# Interface substitutions in a minibinder against a DUF4258 domain-containing protein

The target was a DUF4258 domain-containing protein from Gammaproteobacteria.

Target sequence: MSATEPAGFSERFQKRVWITSHAALRMLQRSVSQVELLNLIETGELRHKDASHCWIYRSLAGREDNLVCTAVHLDSALIVKTVMINWQLQEVPT

Starting binder sequence: QSIVELWDEFDDVATEANALARSPGDKRRAFLLYQRALDADEAGDKRAMRRLRREAEALLRELRRRQ

Folding the sequences together gives this model.
């Protein structure tokens, strides 16, 4: 686990939200605020990748793009690993 | 090279490939690489991460040729 920093609290998940240094850099590069990230986490469409990993997706009001993050659920924390824009979540045949 | 650095390098390449991908098929290819990279990062699997970066670079080169 790389270095992390606090990013708020999620009522939806009842967990503290932490972001990796990678995610923080991508948020800055992609003009995504902590408020926008927390809104995504609270309201976004959730797609579980596996038991501890998920994709959270939605379009944000006031932006022309969509917003996606990936996160890892731990006992007391939700760790945001990256923040992406303009990705289309795809169904993957198993 | 650390897993964090390998992850950053992969993400740069994959993000550019996604930005150039215009068809649903090409966007799917970039997305699938990203999913595999998340698995590799969780496992701490540097060899897999390096391989995925090369695959993303190949996709990016292909997409650039079609611009």
């Amino acid at each position: 686990m790389s270095a992390t920093e606090p990013a708020g609290f999620s009522e939806r998940f009842q967990k503290r939200v932490w972001i990796t240094s990678h995610a923080a850099l991508r948020m800055l590069q992609r003009s995504v605020s902590q408020v926008e990230l927390l809104n995504l986490i609270e309201t976004g469409e959730l797609r579980h990748k596996d038991a501890s990993h998920c994709w959270i997706y939605r379009s944000l009001a006031g932006r022309e793009d969509n917003l996606v993050c990936t996160a890892v659920h731990l006992d007391s924390a939700l760790i945001v690993k990256t923040v992406m824009i303009n990705w289309q979540l795809q169904e993957v045949p198993t | 090279q650390s897993i964090v650095e390998l992850w950053d390098e992969f993400d740069d390449v994959a993000t550019e490939a996604n930005a150039l991908a215009r068809s649903p098929g090409d966007k799917r290819r970039a997305f699938l690489l990203y999913q595999r990279a998340l698995d590799a990062d969780e496992a701490g699997d540097k060899r897999a991460m390096r391989r995925l970066r090369r695959e993303a670079e190949a996709l990016l080169r292909e997409l650039r040729r079609r611009q």

All structures and binding outcomes described here were computed predictions, and none was measured experimentally.

## The flanks of the target's Trp87 and Trp55

The first variant combined A14F and N18I in binder helix 1, and its predicted affinity was compromised relative to the starting design, the initial baseline. Binder Ala14 had only grazed the target's Trp87, while Asn18 had rested against that ring and hydrogen-bonded to the backbone of target Asn86. Isoleucine cannot form that side-chain bond, and phenylalanine may have been too bulky, but the variant had no reliable pose in which to distinguish these causes.

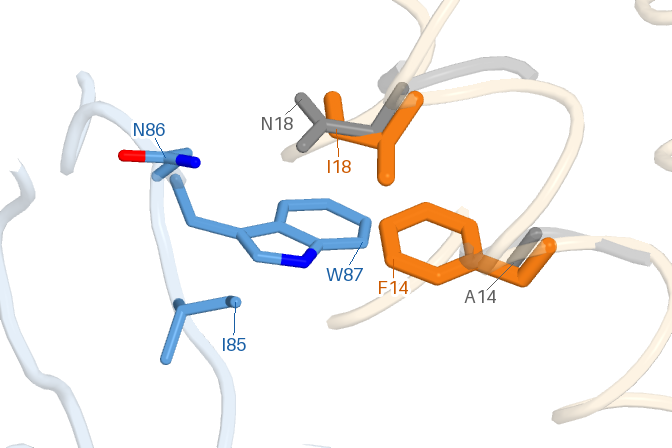
N18I and A14F, overlaid on the earlier pose near target Ile85, Asn86 and Trp87, with old side chains in gray, new ones in orange and target residues in blue. These views use one predicted model apiece and draw its polar contacts as dashes; the text counts only contacts that most of the models share.

When P24R and Q35E were modeled together in helix 2, the complex was greatly stabilized. Binder Pro24 had made no consistent contact, and Arg24 only brushed the target's Glu91. Glu35 retained the packing of Gln35 against target Trp55, added a hydrogen bond to it and reached target Lys49. A carboxylate plausibly suited this pairing of an indole NH and a positive charge, although the contribution of Arg24 could not be separated. This variant became the baseline.

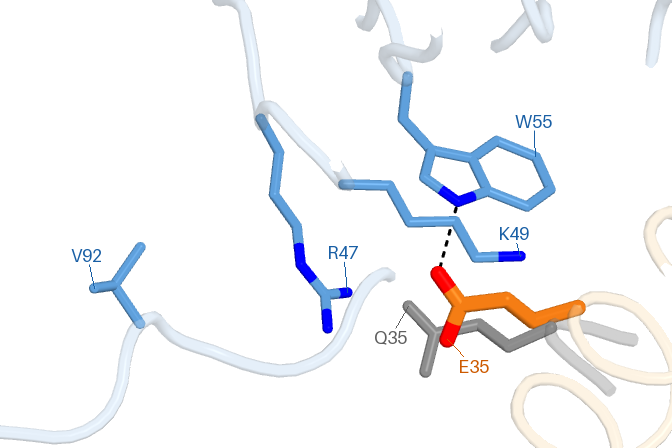
Q35E among target Arg47, Lys49, Trp55 and Val92.

The predicted effect of A14E with N18D was much weaker binding. No dependable pose remained to show what replaced the contacts of binder Ala14 and Asn18 around target Trp87. Aspartate resembles asparagine in shape but lacks its amide hydrogen-bond donor, and placing negative charges beside an aromatic ring may also have been costly.

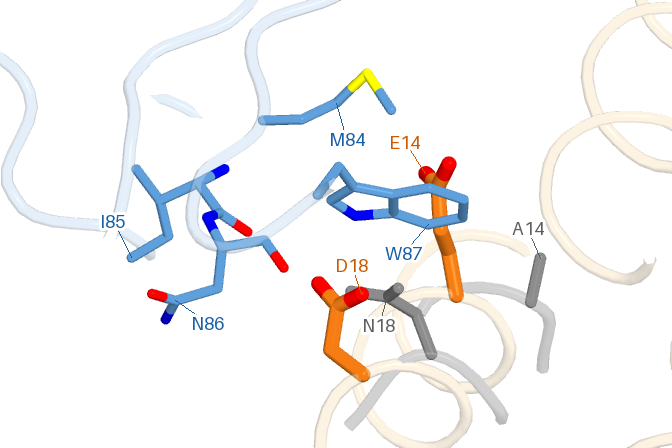
N18D and A14E, overlaid on the earlier pose beside target Met84, Ile85, Asn86 and Trp87.

Predicted affinity for A30M, in helix 2, was severely compromised. Methionine lay against target Trp87 as alanine had, but binder Phe31 lost its contact with that ring, and binder Tyr34 lost its hydrogen bond to target Thr82. The small alanine probably allowed a close approach that the longer side chain obstructed.

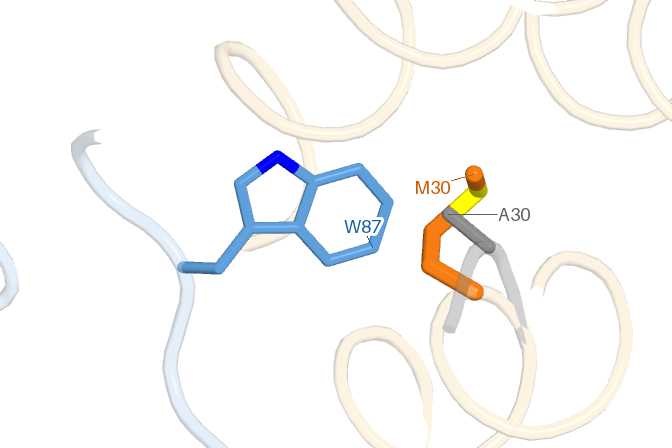
A30M against target Trp87.

## The charged margins and the Lys49 site

When D12E and E42Q were modeled, the complex was strongly destabilized. In helix 1, Asp12 had formed a salt bridge with target Arg26, which the longer Glu12 scarcely reached. In helix 2, Gln42 preserved the hydrogen bond and packing of Glu42 with target His53, and binder Leu38 gained contact with target Lys49. The lost bridge or the neutralized charge could have been responsible, though these modest changes did not fully explain so large a decline.

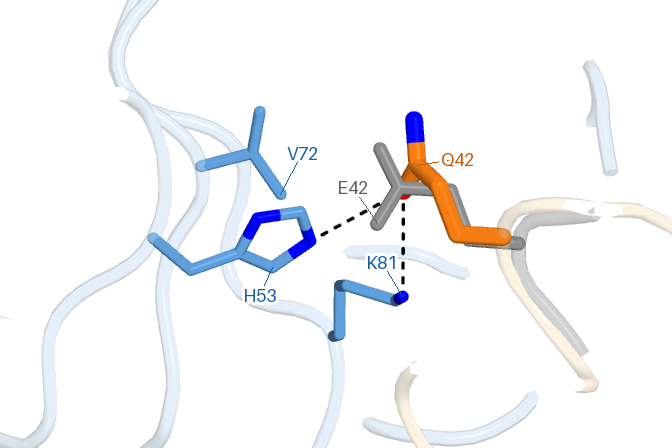
E42Q near target His53, Val72 and Lys81.

R28D with E42K, both in helix 2, was expected to make binding far weaker. Binder Arg28 had lain against target Gln90, and Glu42 had bonded to target His53; the variant could not be placed with confidence. Either charge reversal might have introduced repulsion, Asp28 near the target's Glu91 or Lys42 near its Lys81.

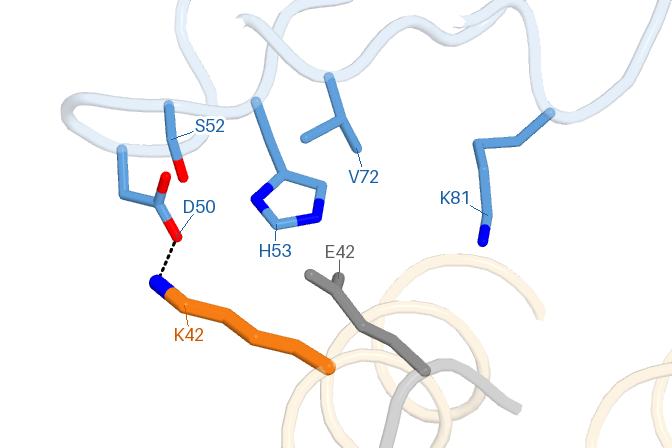
E42K near target Asp50, Ser52, His53, Val72 and Lys81.

The combination of V4E and E35D improved predicted affinity. In helix 1, Val4 had lacked a stable partner, whereas Glu4 hydrogen-bonded to target Ser2. Binder Asp35 kept the hydrogen bond to target Trp55 and exchanged the packing of Glu35 for a salt bridge and a backbone hydrogen bond with target Lys49. Elsewhere, binder Arg28 bonded to the backbone of target Glu91 and binder Leu32 met target Val92, while binder Glu42 ceased to pack against target His53. The shorter acid may have positioned its charge better, but neither substitution was tested alone. Both entered the baseline.

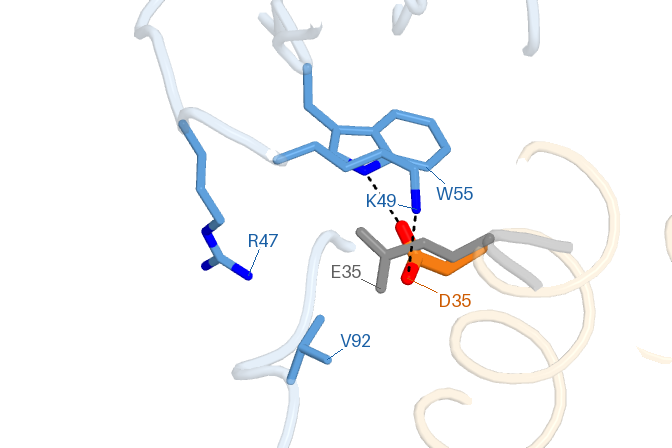
E35D among target Arg47, Lys49, Trp55 and Val92.

## The aromatic center and its surroundings

Modeling Y34W markedly destabilized the complex. Tyr34, in binder helix 2, had nestled among target Trp55, Thr82, Met84 and Trp87 and hydrogen-bonded to Thr82. Tryptophan lost that bond and the contact with Trp55. The binder's Leu32 contact with target Val92, Asp35 bond to target Trp55 and Glu42 salt bridge with target Lys81 also disappeared. The larger ring apparently fitted poorly enough to disturb much of the helix.

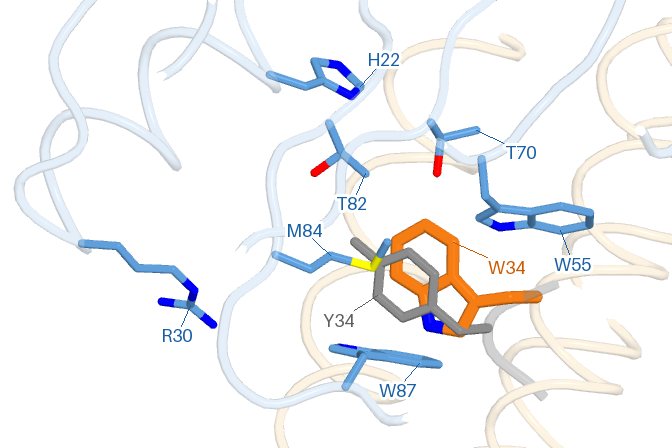
Y34W among target Trp55, Thr70, Thr82, Met84 and Trp87.

The computed effect of E4M with F31R was a large weakening of binding, and no trustworthy pose emerged. Methionine could not reproduce the bond from binder Glu4 to target Ser2. Phe31, in helix 2, had packed among target Trp55, Trp87, Leu89 and Gln90, a largely nonpolar site where arginine would probably be hard to accommodate. The pairing left the responsibility of each substitution open.

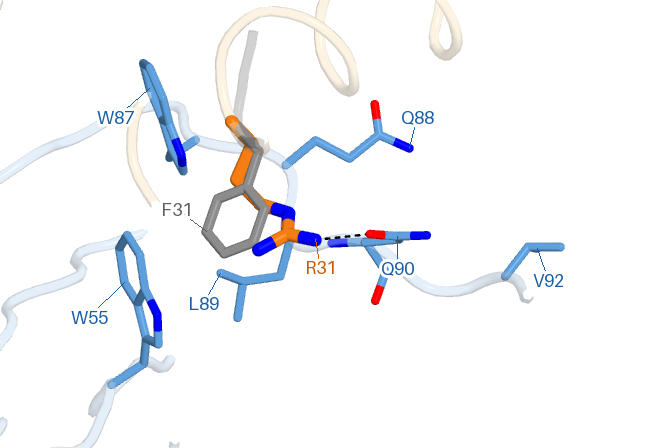
F31R among target Trp55, Trp87, Gln88, Leu89, Gln90 and Val92.

Predicted affinity for D8H with N18V, both in helix 1, was heavily compromised, and the binder's position became uncertain. Binder Asp8 had hydrogen-bonded to target His22 and made a backbone hydrogen bond with target Arg26. Histidine removed a negative charge from this basic patch, while valine removed the amide with which binder Asn18 engaged target Asn86. Either loss could have mattered.

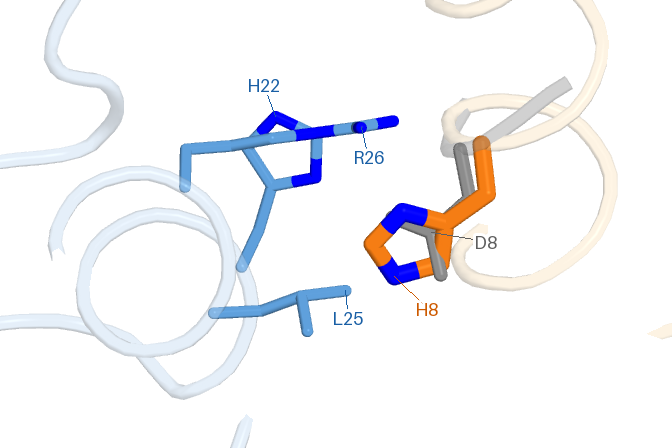
D8H, overlaid on the earlier pose beside target His22, Leu25 and Arg26.

When L32E and Y34R were modeled, the complex was greatly destabilized and lacked a well-defined pose. Binder Leu32 had rested on target Val92 and Pro93, and Tyr34 had occupied the site between the target's tryptophans. Both substitutions put charges against mostly hydrophobic surfaces, presumably a poor exchange for the original packing.

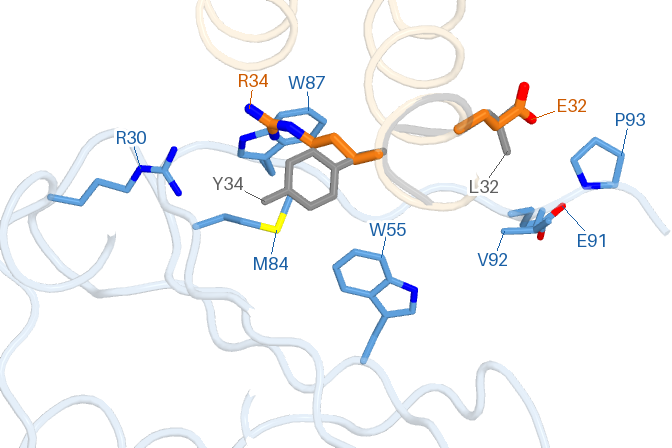
Y34R and L32E, overlaid on the earlier pose near target Trp55, Met84, Trp87, Val92 and Pro93.

Y34V was expected to make binding much weaker. Valine still touched target Trp55 and Trp87 but reached neither Thr82 nor Met84, and binder Asp11 lost its hydrogen bond to target His22. Together with the tryptophan result, this suggested that hydrophobicity alone was insufficient: the site seemed to require tyrosine's shape, its hydroxyl, or both.

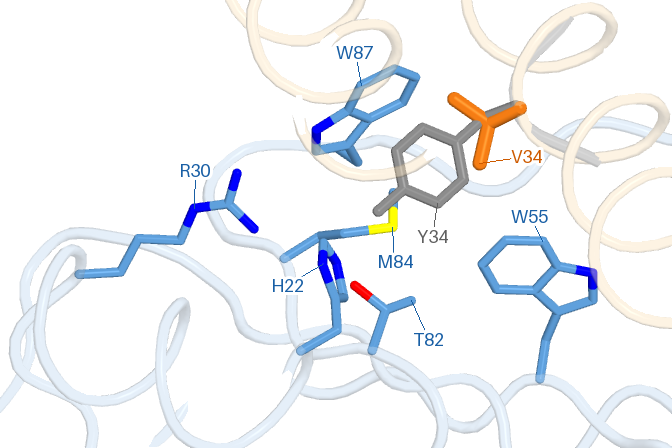
Y34V among target Trp55, Thr82, Met84 and Trp87.

L38W, further along helix 2, compromised predicted affinity. Leucine had packed against target Trp55 and Thr70, and tryptophan extended this contact to Lys49, His53 and Cys54. Binder Ala14 also settled against target Trp87, and binder Glu42 against target His53. However, binder Tyr34 lost its hydrogen bond to target Thr82, as it had with A30M. The broader contact evidently did not compensate, perhaps because the added bulk displaced the tyrosine.

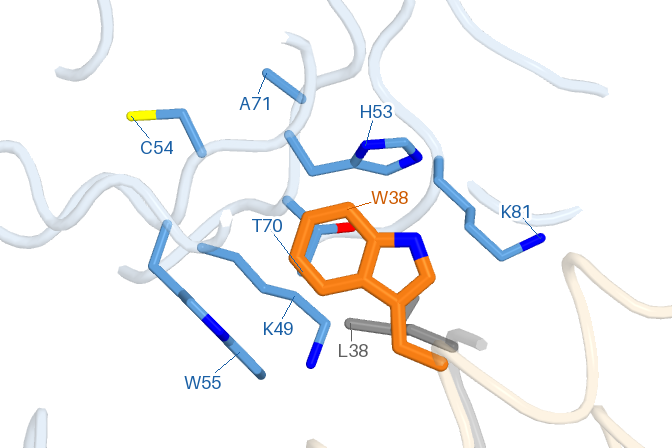
L38W near target Lys49, His53, Cys54, Trp55 and Thr70.

## The loop from Asn86 onward and the Arg26 patch

Modeling N18S alone strongly destabilized the complex, leaving no credible pose. Serine is polar but was probably too short to match the way binder Asn18 both bonded to the backbone of target Asn86 and packed against target Trp87. This variant isolated position 18 and indicated that it could have contributed to the earlier paired declines.

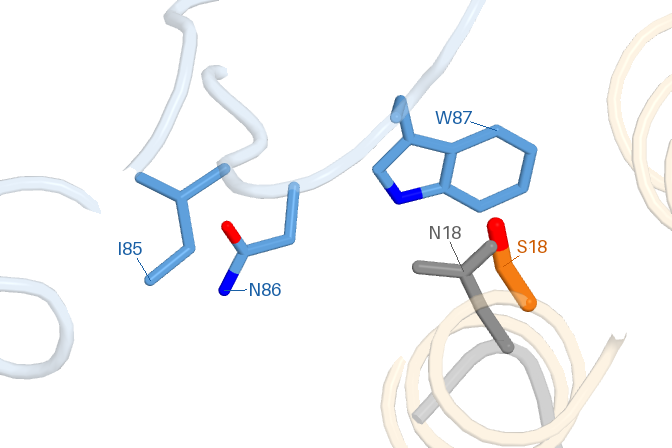
N18S beside target Ile85, Asn86 and Trp87.

The predicted effect of N18M with F31H was far weaker binding, again without a reliable pose. Methionine lacked the amide that linked binder Asn18 to the target backbone. Histidine kept a ring at binder position 31, but a smaller and more polar one, probably less suited to target Trp55, Trp87 and Leu89. Their separate effects were unresolved.

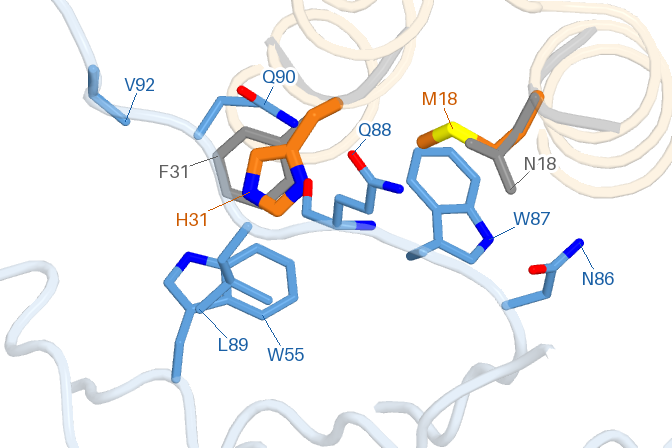
F31H and N18M, overlaid on the earlier pose near target Trp55, Asn86, Trp87 and Leu89.

Predicted affinity for R28Y was improved. Binder Arg28 had touched target Gln90 and bonded to the backbone of Glu91; tyrosine gave up that bond and lay along the target loop from Gln88 to Glu91. Binder Arg24 gained packing against target Gln88 and Val92, although binder Phe31 lost target Gln90 and binder Leu32 lost target Val92. A flat, rigid ring probably supported this loop better than a flexible charged chain. The variant became the baseline.

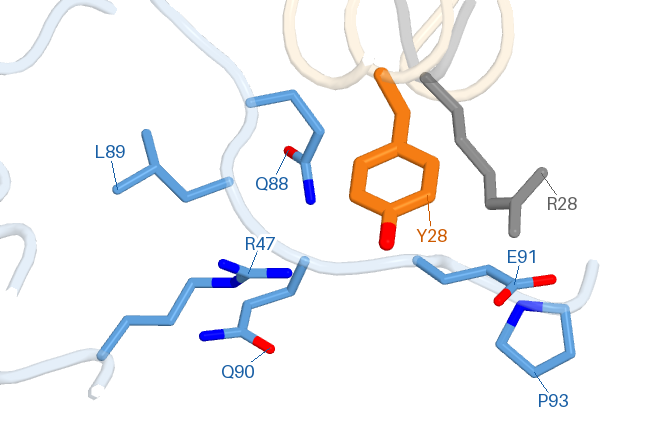
R28Y along target Gln88, Leu89, Gln90 and Glu91.

When the reversions Y28R and D35E were modeled, the complex was destabilized. Binder Arg28 found no lasting contact on the loop that tyrosine had covered, and Arg24 withdrew from target Gln88 and Val92. Binder Glu35 bonded to and packed against target Trp55 but lost the interactions of Asp35 with target Lys49. Binder Asp8 also lost a salt bridge with target Arg26. The result agreed with the earlier gains without isolating position 35.

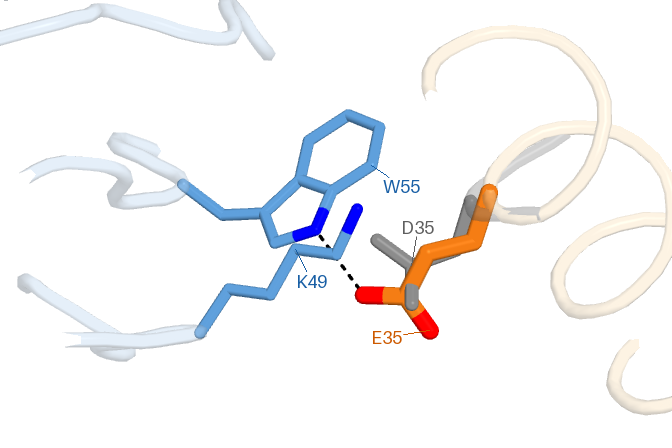
D35E beside target Lys49 and Trp55.

D12Y was expected to weaken binding. The salt bridge from binder Asp12 to target Arg26 disappeared, tyrosine established no consistent replacement, and binder Asp8 lost its backbone hydrogen bond with the same arginine. Since Glu12 had also engaged Arg26 poorly, this position appeared to need both the charge and the short reach of aspartate.

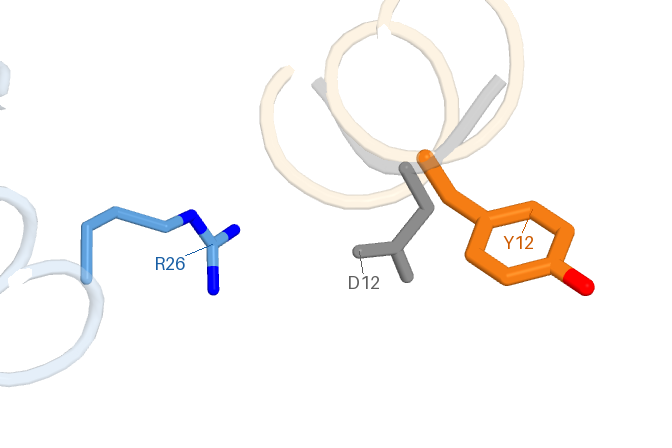
D12Y beside target Arg26.

## The resulting interface

The best design overall was the baseline established by R28Y, which differed from the start by V4E, P24R, R28Y and Q35D. It had a confidently modeled interface and was predicted to bind far better than the starting design.

Final binder sequence: QSIEELWDEFDDVATEANALARSRGDKYRAFLLYDRALDADEAGDKRAMRRLRREAEALLRELRRRQ

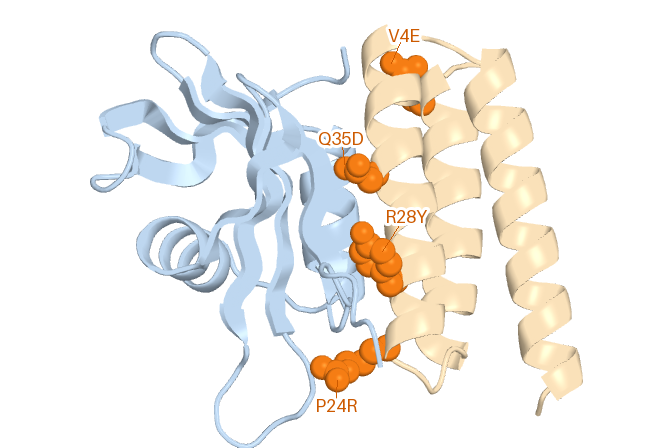
The whole final complex, with the target in pale blue, the binder in pale orange and side chains that differ from the start as orange spheres.

The predictions favored a closely fitted center around the target's Trp55 and Trp87. On the binder, this meant a small Ala30, a nonpolar aromatic Phe31, a moderately sized Leu38, and Tyr34 bonded to target Thr82. The adjoining target loop was best served by the amide of binder Asn18 and the ring of Tyr28, with Arg24 packed alongside.

Around this center, the predictions favored acidic binder residues facing basic target ones: Asp8, Asp11 and Asp12 at the patch formed by His22, Arg26 and Arg30; Asp35 and Asp39 at Lys49; and Asp41 and Glu42 at Lys81. Evidence for these was uneven, since only position 12 was varied alone and several were never varied. Glu4 was carried forward, but its bond to target Ser2 did not persist in the final interface.

The predictions argued against added bulk at binder positions 30 and 38, against replacing Asn18, Tyr34 or Asp12 and, on the evidence of paired substitutions, against placing charges on the hydrophobic surface or removing them from the acidic rim.